The target is an HD domain-containing protein from Mesorhizobium, and the binder is a 72-residue minibinder.

Target sequence: MSIFYRAAKIAEQAHASQHDKTGGPYIDHCRRVVDAVETIDQKVVAYLHDVLEKSEGWSRAKLEEAGFGPTIAAAVDAMTRREGEDYFAFVRRAASNPLALPVKRADLADNIWQSKQIGASTAKYEEALRILDDEFTK

Starting binder sequence: DLDEIIVKYLDKFKNPDLTDEEVVQEFVNAKIDLIEYYKETGEITEKELIEIIKFLYTNLKWALKRRAKARQ

Co-folded model of the target and the binder:
Amino acid sequence: MSIFYRAAKIAEQAHASQHDKTGGPYIDHCRRVVDAVETIDQKVVAYLHDVLEKSEGWSRAKLEEAGFGPTIAAAVDAMTRREGEDYFAFVRRAASNPLALPVKRADLADNIWQSKQIGASTAKYEEALRILDDEFTK
Amino acid sequence: DLDEIIVKYLDKFKNPDLTDEEVVQEFVNAKIDLIEYYKETGEITEKELIEIIKFLYTNLKWALKRRAKARQ
């Protein structure tokens, strides 16, 4: 079975009743991030990047059990902020995972776009992007 | 190579160089490729084939709406 299709269905179910900053379906945020990254593995991580944070019943171990493997599961974990973790420490941790880095960049770009739609501050996300570009440039 | 087929056509749906009519034709092409994959590999069931085609159709509708907004 397709791991990309499986990721899409998991994300659709996990985010079914959730909305992004613009008030649109949260899954549309995921689709925009998927569209902004290149490889199949990056697109899988993009679909799943908030599942551990925003859904009950999913864990890194369960992602591996679902057939995504340790590399993808580790990247999704890297995209998931830990309790009490400083935001910019989290950003650097996510960026340190090579598979997560391009996904985190795309996620930040989408959050900036969303914030602009509602007139909210983009400063936090712009600083995070500067960290990625300055410290993790490829 | 089911993921490659799916992603190939999702990429075509978002391609700004295609017209909406060409994008709809790419959905027809996707159905043909998926049916061929189903017949040649036996790796998915008929139910799974139908669900993947529905998934692509949902994404086609989303892509066409997004393309229309981009032309504003």

Every structure and every verdict on binding below is computed by a model, and none of it has been measured.

The first candidate changes the starting design, which serves as the parent, meaning the best design so far. Taken together, Val7Ile/Trp62Glu appears to disfavor binding, and the predicted loss is large. Val7 sits on the binder's first helix, against the target's Phe4 and Lys43; as isoleucine it keeps Phe4 but no longer reaches Lys43. Trp62, on the third helix, lies across the target's Asp28, Arg31, Arg32 and Asp35 and hydrogen-bonds to Asp28. Glutamate trades all of that for one salt bridge with Arg31. A likely reason for the loss is that a small charged group cannot cover the surface a broad aromatic ring covers, though the pair does not separate the two replacements. The starting design remains the parent.

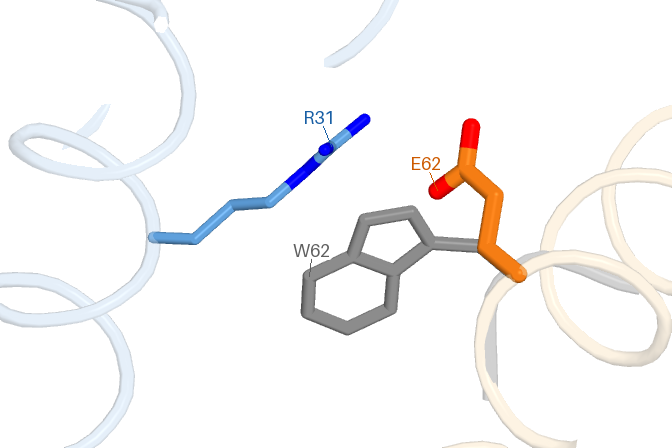
Close-up of Trp62Glu near the target's Arg31, with the old side chain in gray, the new one in orange and the target in blue. Each close-up shows one of several predicted models, with close polar atoms joined by dashes; the description keeps to bonds found in a majority of the models.

The second candidate works on the first helix alone. Predicted affinity for the Leu2Ala/Leu10Ile variant goes down, by a clear but not extreme amount. In the parent, Leu2 rests on the target's Ser2, and alanine leaves only a trace of that contact. Leu10 packs against the target's Phe4, and isoleucine still does. The contacts therefore point to the shortened side chain at position 2 as the more visible loss, but the two changes come together and neither can be blamed alone. The parent is unchanged.

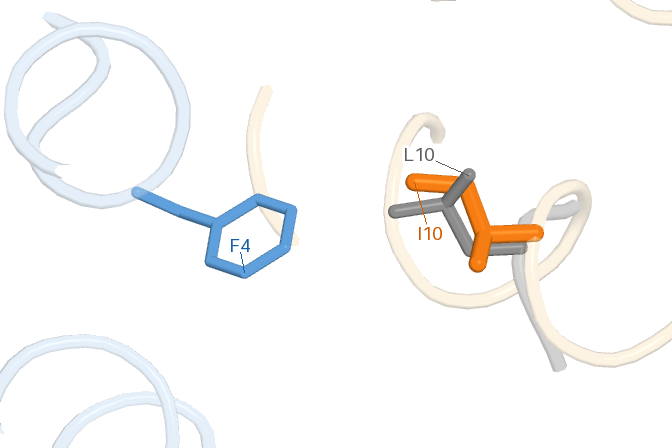
Close-up of Leu10Ile beside the target's Phe4.

Next comes a charge in a greasy spot, paired with a change on the third helix. In the Leu10Glu/Glu51His variant, the interaction with the target is predicted to be much weakened. Leu10 starts out packed on the target's Phe4, while Glu51 only grazes the target's Tyr5. With both replaced, the model no longer places the binder reliably, so there are no new contacts to read. Glutamate's negative charge is probably a poor partner for a phenylalanine ring, but histidine at position 51 may also contribute. The parent stays.

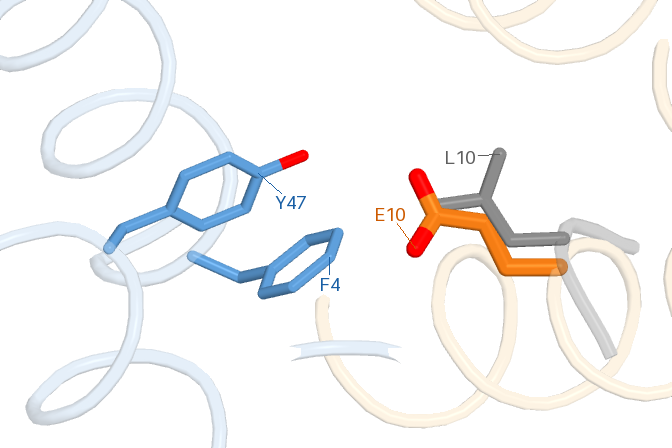
Close-up of Leu10Glu, with the target's Phe4 and Tyr47 drawn.

The fourth candidate is a single replacement near the start of the first helix. Swapped into the parent, the Asp3Met change is predicted to impair binding to the target severely. Asp3 is a busy residue: its side chain hydrogen-bonds to the target's Ser2 and to the backbone of Ile3 and Phe4, and it also packs on Ser2, Phe4 and Ile40. Methionine is similar in reach but uncharged and hydrophobic, and the predicted complex loses its definite arrangement. The likely cause is that methionine cannot replace those hydrogen bonds. The parent is kept.

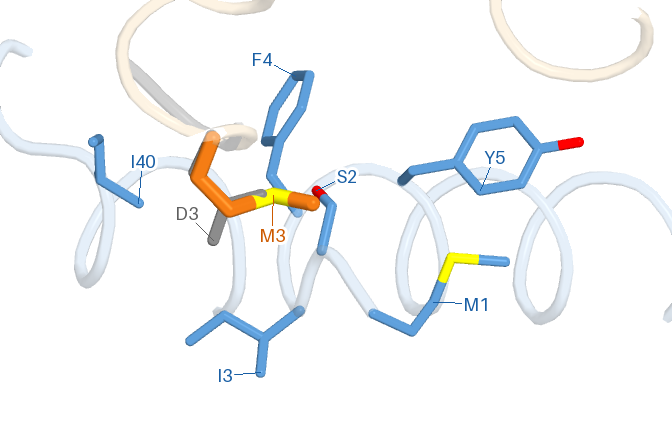
Close-up of Asp3Met laid onto the earlier design's pose, with the target's Met1, Ser2, Ile3, Phe4, Tyr5 and Ile40 drawn.

The same position is tried with a smaller, branched side chain. Here is what Asp3Val does to this binder: it is predicted to lower affinity, again by a wide margin. The parent's aspartate makes the same hydrogen bonds as before, to the target's Ser2 and to the backbone of Ile3 and Phe4. Valine has no polar group in its side chain to make them, which probably explains why the model finds no dependable placement. The starting design is still the parent.

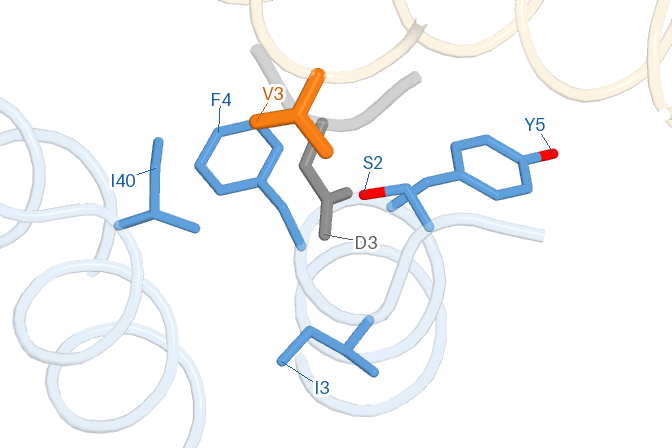
Close-up of Asp3Val, with the target's Ser2, Ile3, Phe4, Tyr5 and Ile40 drawn.

Attention moves to the far end of the first helix. Taken on its own, Lys14Arg appears to be binding-neutral in the prediction. Lys14 packs on the target's Asp35 and hydrogen-bonds to its backbone, with the like charge of the target's Lys43 close by. Arginine keeps the packing and the awkward neighbor but loses the hydrogen bond. Since both side chains are long and positive, it is reasonable to infer that the charge facing Asp35 matters more than that one bond. With no gain to carry forward, the parent keeps its lysine.

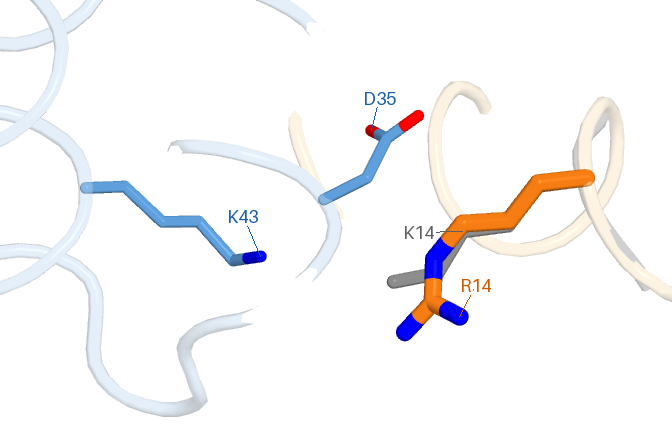
Close-up of Lys14Arg, with the target's Asp35 and Lys43 drawn.

The next replacement shortens an acidic side chain on the third helix. Predicted affinity for the Glu51Asp variant goes up, by a clear step. Glu51 only skims the target's Tyr5, and Asp51 does the same. The contacts therefore do not explain the improvement. What can be said is that the negative charge is retained on a side chain one carbon shorter. This variant becomes the parent, so Asp51 is carried forward.

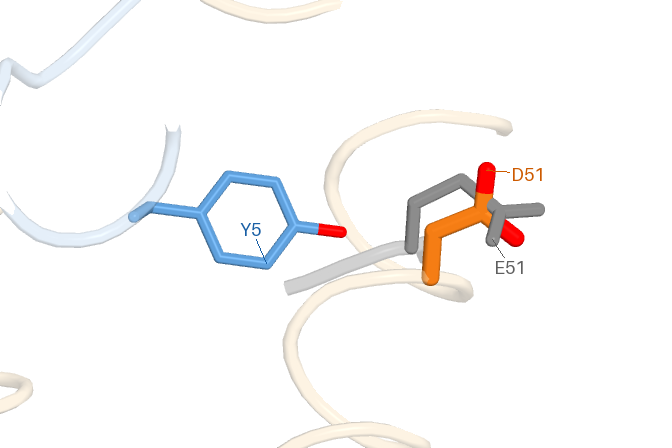
Close-up of Glu51Asp beside the target's Tyr5.

Two more first-helix positions change together, on the parent with Asp51. In the Ile6Leu/Asp11Asn variant, the interaction with the target is predicted to be strengthened, again clearly. Ile6 packs on the target's Phe4; Leu6 packs on Phe4 and also on Tyr5. Asp11 has a salt bridge with the target's Lys43, and the uncharged asparagine merely brushes that lysine. The extra hydrophobic contact may outweigh the lost salt bridge, but the pair does not show how much each replacement contributes. Both are carried into the new parent.

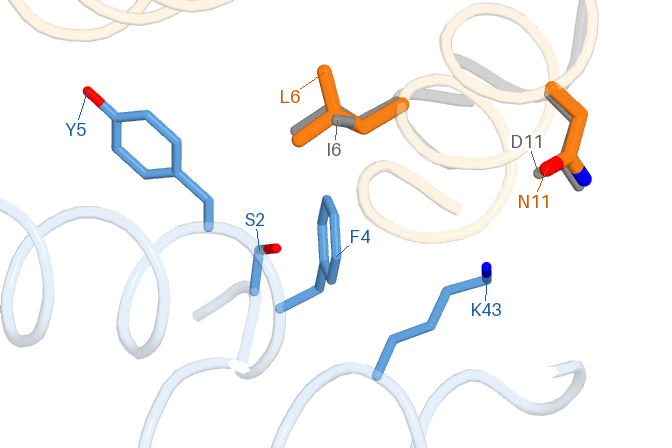
Close-up of Ile6Leu and Asp11Asn, with the target's Ser2, Phe4, Tyr5 and Lys43 drawn.

A candidate on the third helix then tests a polar side chain. Swapped into the parent, the Ile52Gln change is predicted to impair binding to the target badly. Ile52 packs on the target's Tyr5, and Gln52 still touches it, so contact alone is not the whole story. Nearby, the binder's Asp3 loses its packing on Phe4 and Leu6 loses Tyr5, while Asp3 and Val7 pick up Ile40. A plausible reading is that a polar amide suits this hydrophobic contact less well than isoleucine. The parent keeps Ile52.

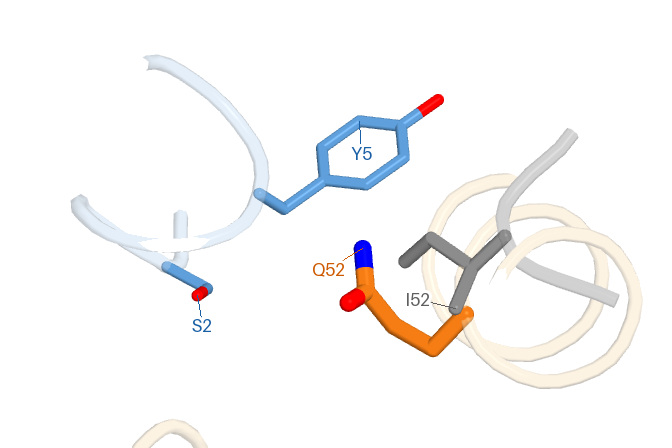
Close-up of Ile52Gln, with the target's Ser2 and Tyr5 drawn.

Position 7 returns, paired with a loop residue. Here is what Val7Ala/Glu43Asp does to this binder: it is predicted to lower affinity, and by a lot. Val7 packs on the target's Phe4 and Lys43, whereas Glu43 has no steady contact with the target. In the variant the model cannot settle on an arrangement, so neither new residue has contacts to report. Alanine's smaller side chain probably fills less of the space beside Phe4, although the loop change cannot be excluded as a factor. The parent is retained.

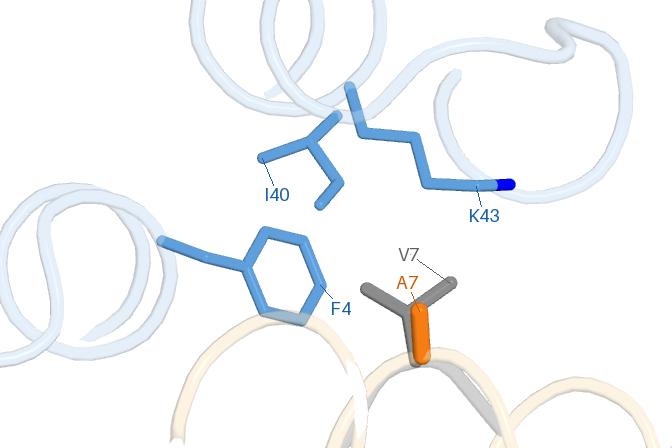
Close-up of Val7Ala, with the target's Phe4, Ile40 and Lys43 drawn.

Another candidate combines that loop position with the end of the third helix. Taken together, Glu43His/Arg66Met appears to disfavor binding, by a plain margin in the prediction. Arg66 packs on the target's Arg32 and forms a salt bridge with Asp35. Methionine, which has no charge, makes no steady contact with the target at all. Residue 43 touches nothing before or after. The lost salt bridge is the likeliest cause, though the replacements are not tested apart. Arg66 stays in the parent.

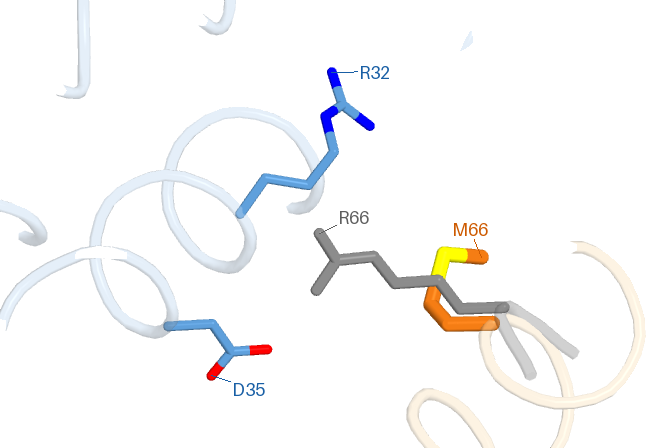
Close-up of Arg66Met, with the target's Arg32 and Asp35 drawn.

Position 3 now receives a polar but neutral side chain. Predicted affinity for the Asp3Gln variant goes down steeply. In the current parent, Asp3 still hydrogen-bonds to the target's Ser2 and to the backbone of Ile3 and Phe4. Glutamine can form hydrogen bonds too, yet the model loses confidence in how the chains fit together. This suggests that polarity alone is not enough, and that aspartate's charge, its shorter length or both matter. The parent does not change.

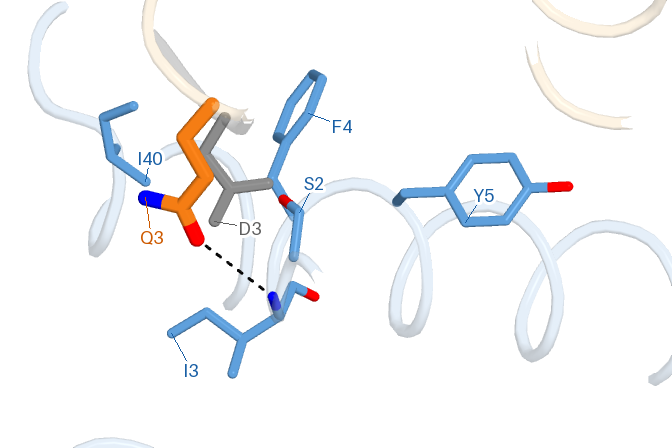
Close-up of Asp3Gln, with the target's Ser2, Ile3, Phe4, Tyr5 and Ile40 drawn.

The third helix is changed at two places in the next candidate. In the Asp51Leu/Thr58Gln variant, the interaction with the target is predicted to be greatly weakened. Leu51 grazes the target's Tyr5 just as Asp51 does, while Gln58 loses the faint touch that Thr58 has on Arg31. Elsewhere, Asp3 gives up Phe4 and Leu6 gives up Tyr5; Asp3 and Val7 gain Ile40, and Lys14 gains a salt bridge with the target's Glu38. Losing the acid at position 51 may be harmful, but the pair leaves that open. The parent holds.

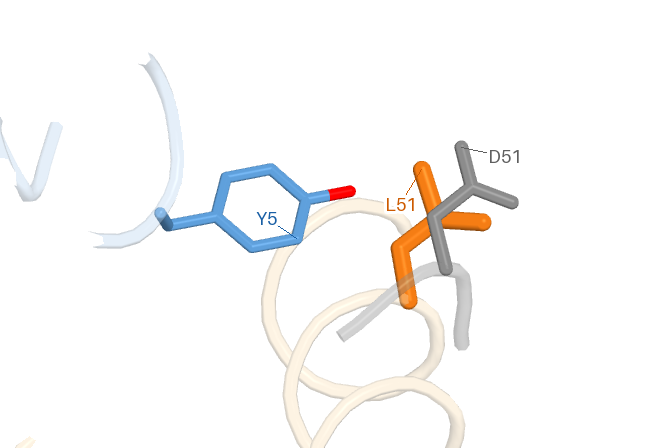
Close-up of Asp51Leu beside the target's Tyr5.

A further candidate changes one residue on each of the two contacting helices. Swapped into the parent, the Asp3Ser/Phe55Met change is predicted to impair binding to the target strongly. Asp3 brings its hydrogen bonds to the target's first residues, and Phe55 packs on the target's Phe4, Tyr5 and Ala8. With serine and methionine there, no trustworthy arrangement emerges. Serine is polar but uncharged, and methionine lacks an aromatic ring; either could be responsible. The parent remains as it was.

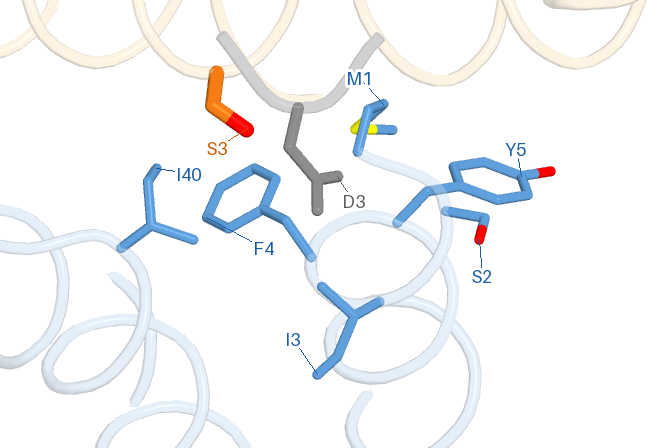
Close-up of Asp3Ser, with the target's Met1, Ser2, Ile3, Phe4, Tyr5 and Ile40 drawn.

Arginine at position 14 appears again, now with a large aromatic at position 51. Here is what Lys14Arg/Asp51Tyr does to this binder: it is predicted to lower affinity by a large amount. Lys14 holds the target's Asp35, and Asp51 lies at the edge of Tyr5; in the variant, neither position can be read with confidence. Because Lys14Arg alone is neutral in an earlier parent, suspicion falls on the bulky, uncharged tyrosine, without proof. The parent keeps Lys14 and Asp51.

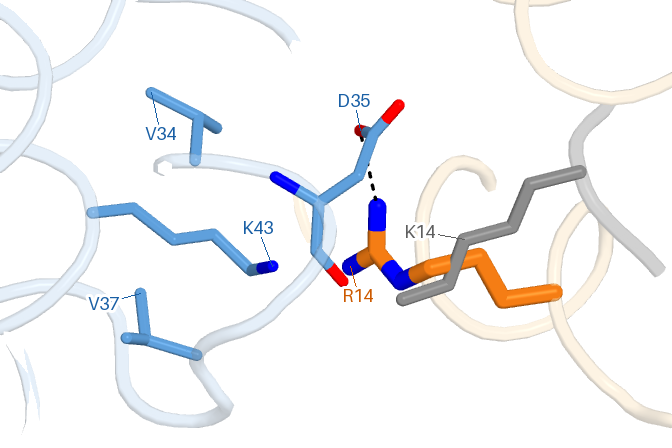
Close-up of Lys14Arg, with the target's Val34, Asp35, Val37 and Lys43 drawn.

Two neighbors on the third helix change next. Taken together, Trp62Phe/Ala63Gln appears to favor binding, with a clear predicted gain. Trp62 packs on the target's Asp28, Arg31, Arg32 and Asp35 and hydrogen-bonds to Asp28. Phe62 keeps the packing on Asp28, Arg31 and Arg32 but not the hydrogen bond. Ala63 has no steady contact, whereas Gln63 hydrogen-bonds to Asp35. The new polar contact may compensate for what the smaller ring gives up, though the two effects are not separated. Both replacements enter the parent.

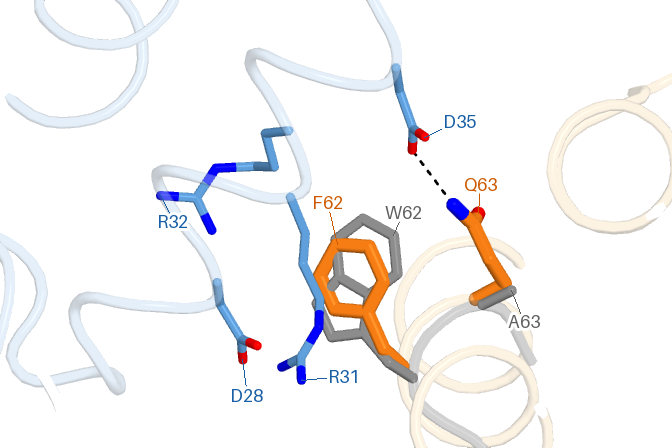
Close-up of Trp62Phe and Ala63Gln, with the target's Asp28, Arg31, Arg32 and Asp35 drawn.

That variant is the best design overall. It carries Ile6Leu, Asp11Asn, Glu51Asp, Trp62Phe and Ala63Gln, and is predicted to bind far better than the starting design.

Final binder sequence: DLDEILVKYLNKFKNPDLTDEEVVQEFVNAKIDLIEYYKETGEITEKELIDIIKFLYTNLKFQLKRRAKARQ

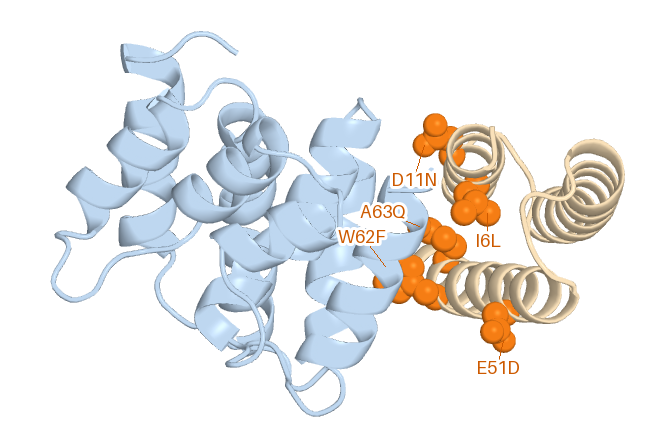
The whole final complex, with the target in pale blue, the binder in pale orange and the side chains that differ from the start as orange spheres.

What this target wants from a binder, as far as the predictions go, is a hydrophobic center with charged and polar contacts around it. Around the target's Phe4 and Tyr5, they favor Leu6, Val7, Leu10, Ile52 and Phe55. Ile52 has the clearest support, since glutamine alone is costly there; the evidence at the other four comes from paired changes. Asp3 is the firmest lesson: methionine, valine and glutamine each fail singly, and serine fails in a pair, so the predictions favor keeping aspartate against the target's first few residues.

Toward the target's Asp35, a positive side chain is favored at position 14, where lysine and arginine score alike, and probably at position 66, where arginine makes a salt bridge. Position 62 seems to want an aromatic ring over Asp28, Arg31 and Arg32, and glutamine at 63 fits well beside phenylalanine there. At position 51 a short acid is favored, for reasons the contacts do not reveal. The changes to avoid are an uncharged side chain at position 3, a polar one at position 52 and, more tentatively, a charge at position 10 or the loss of the aromatic ring at position 62.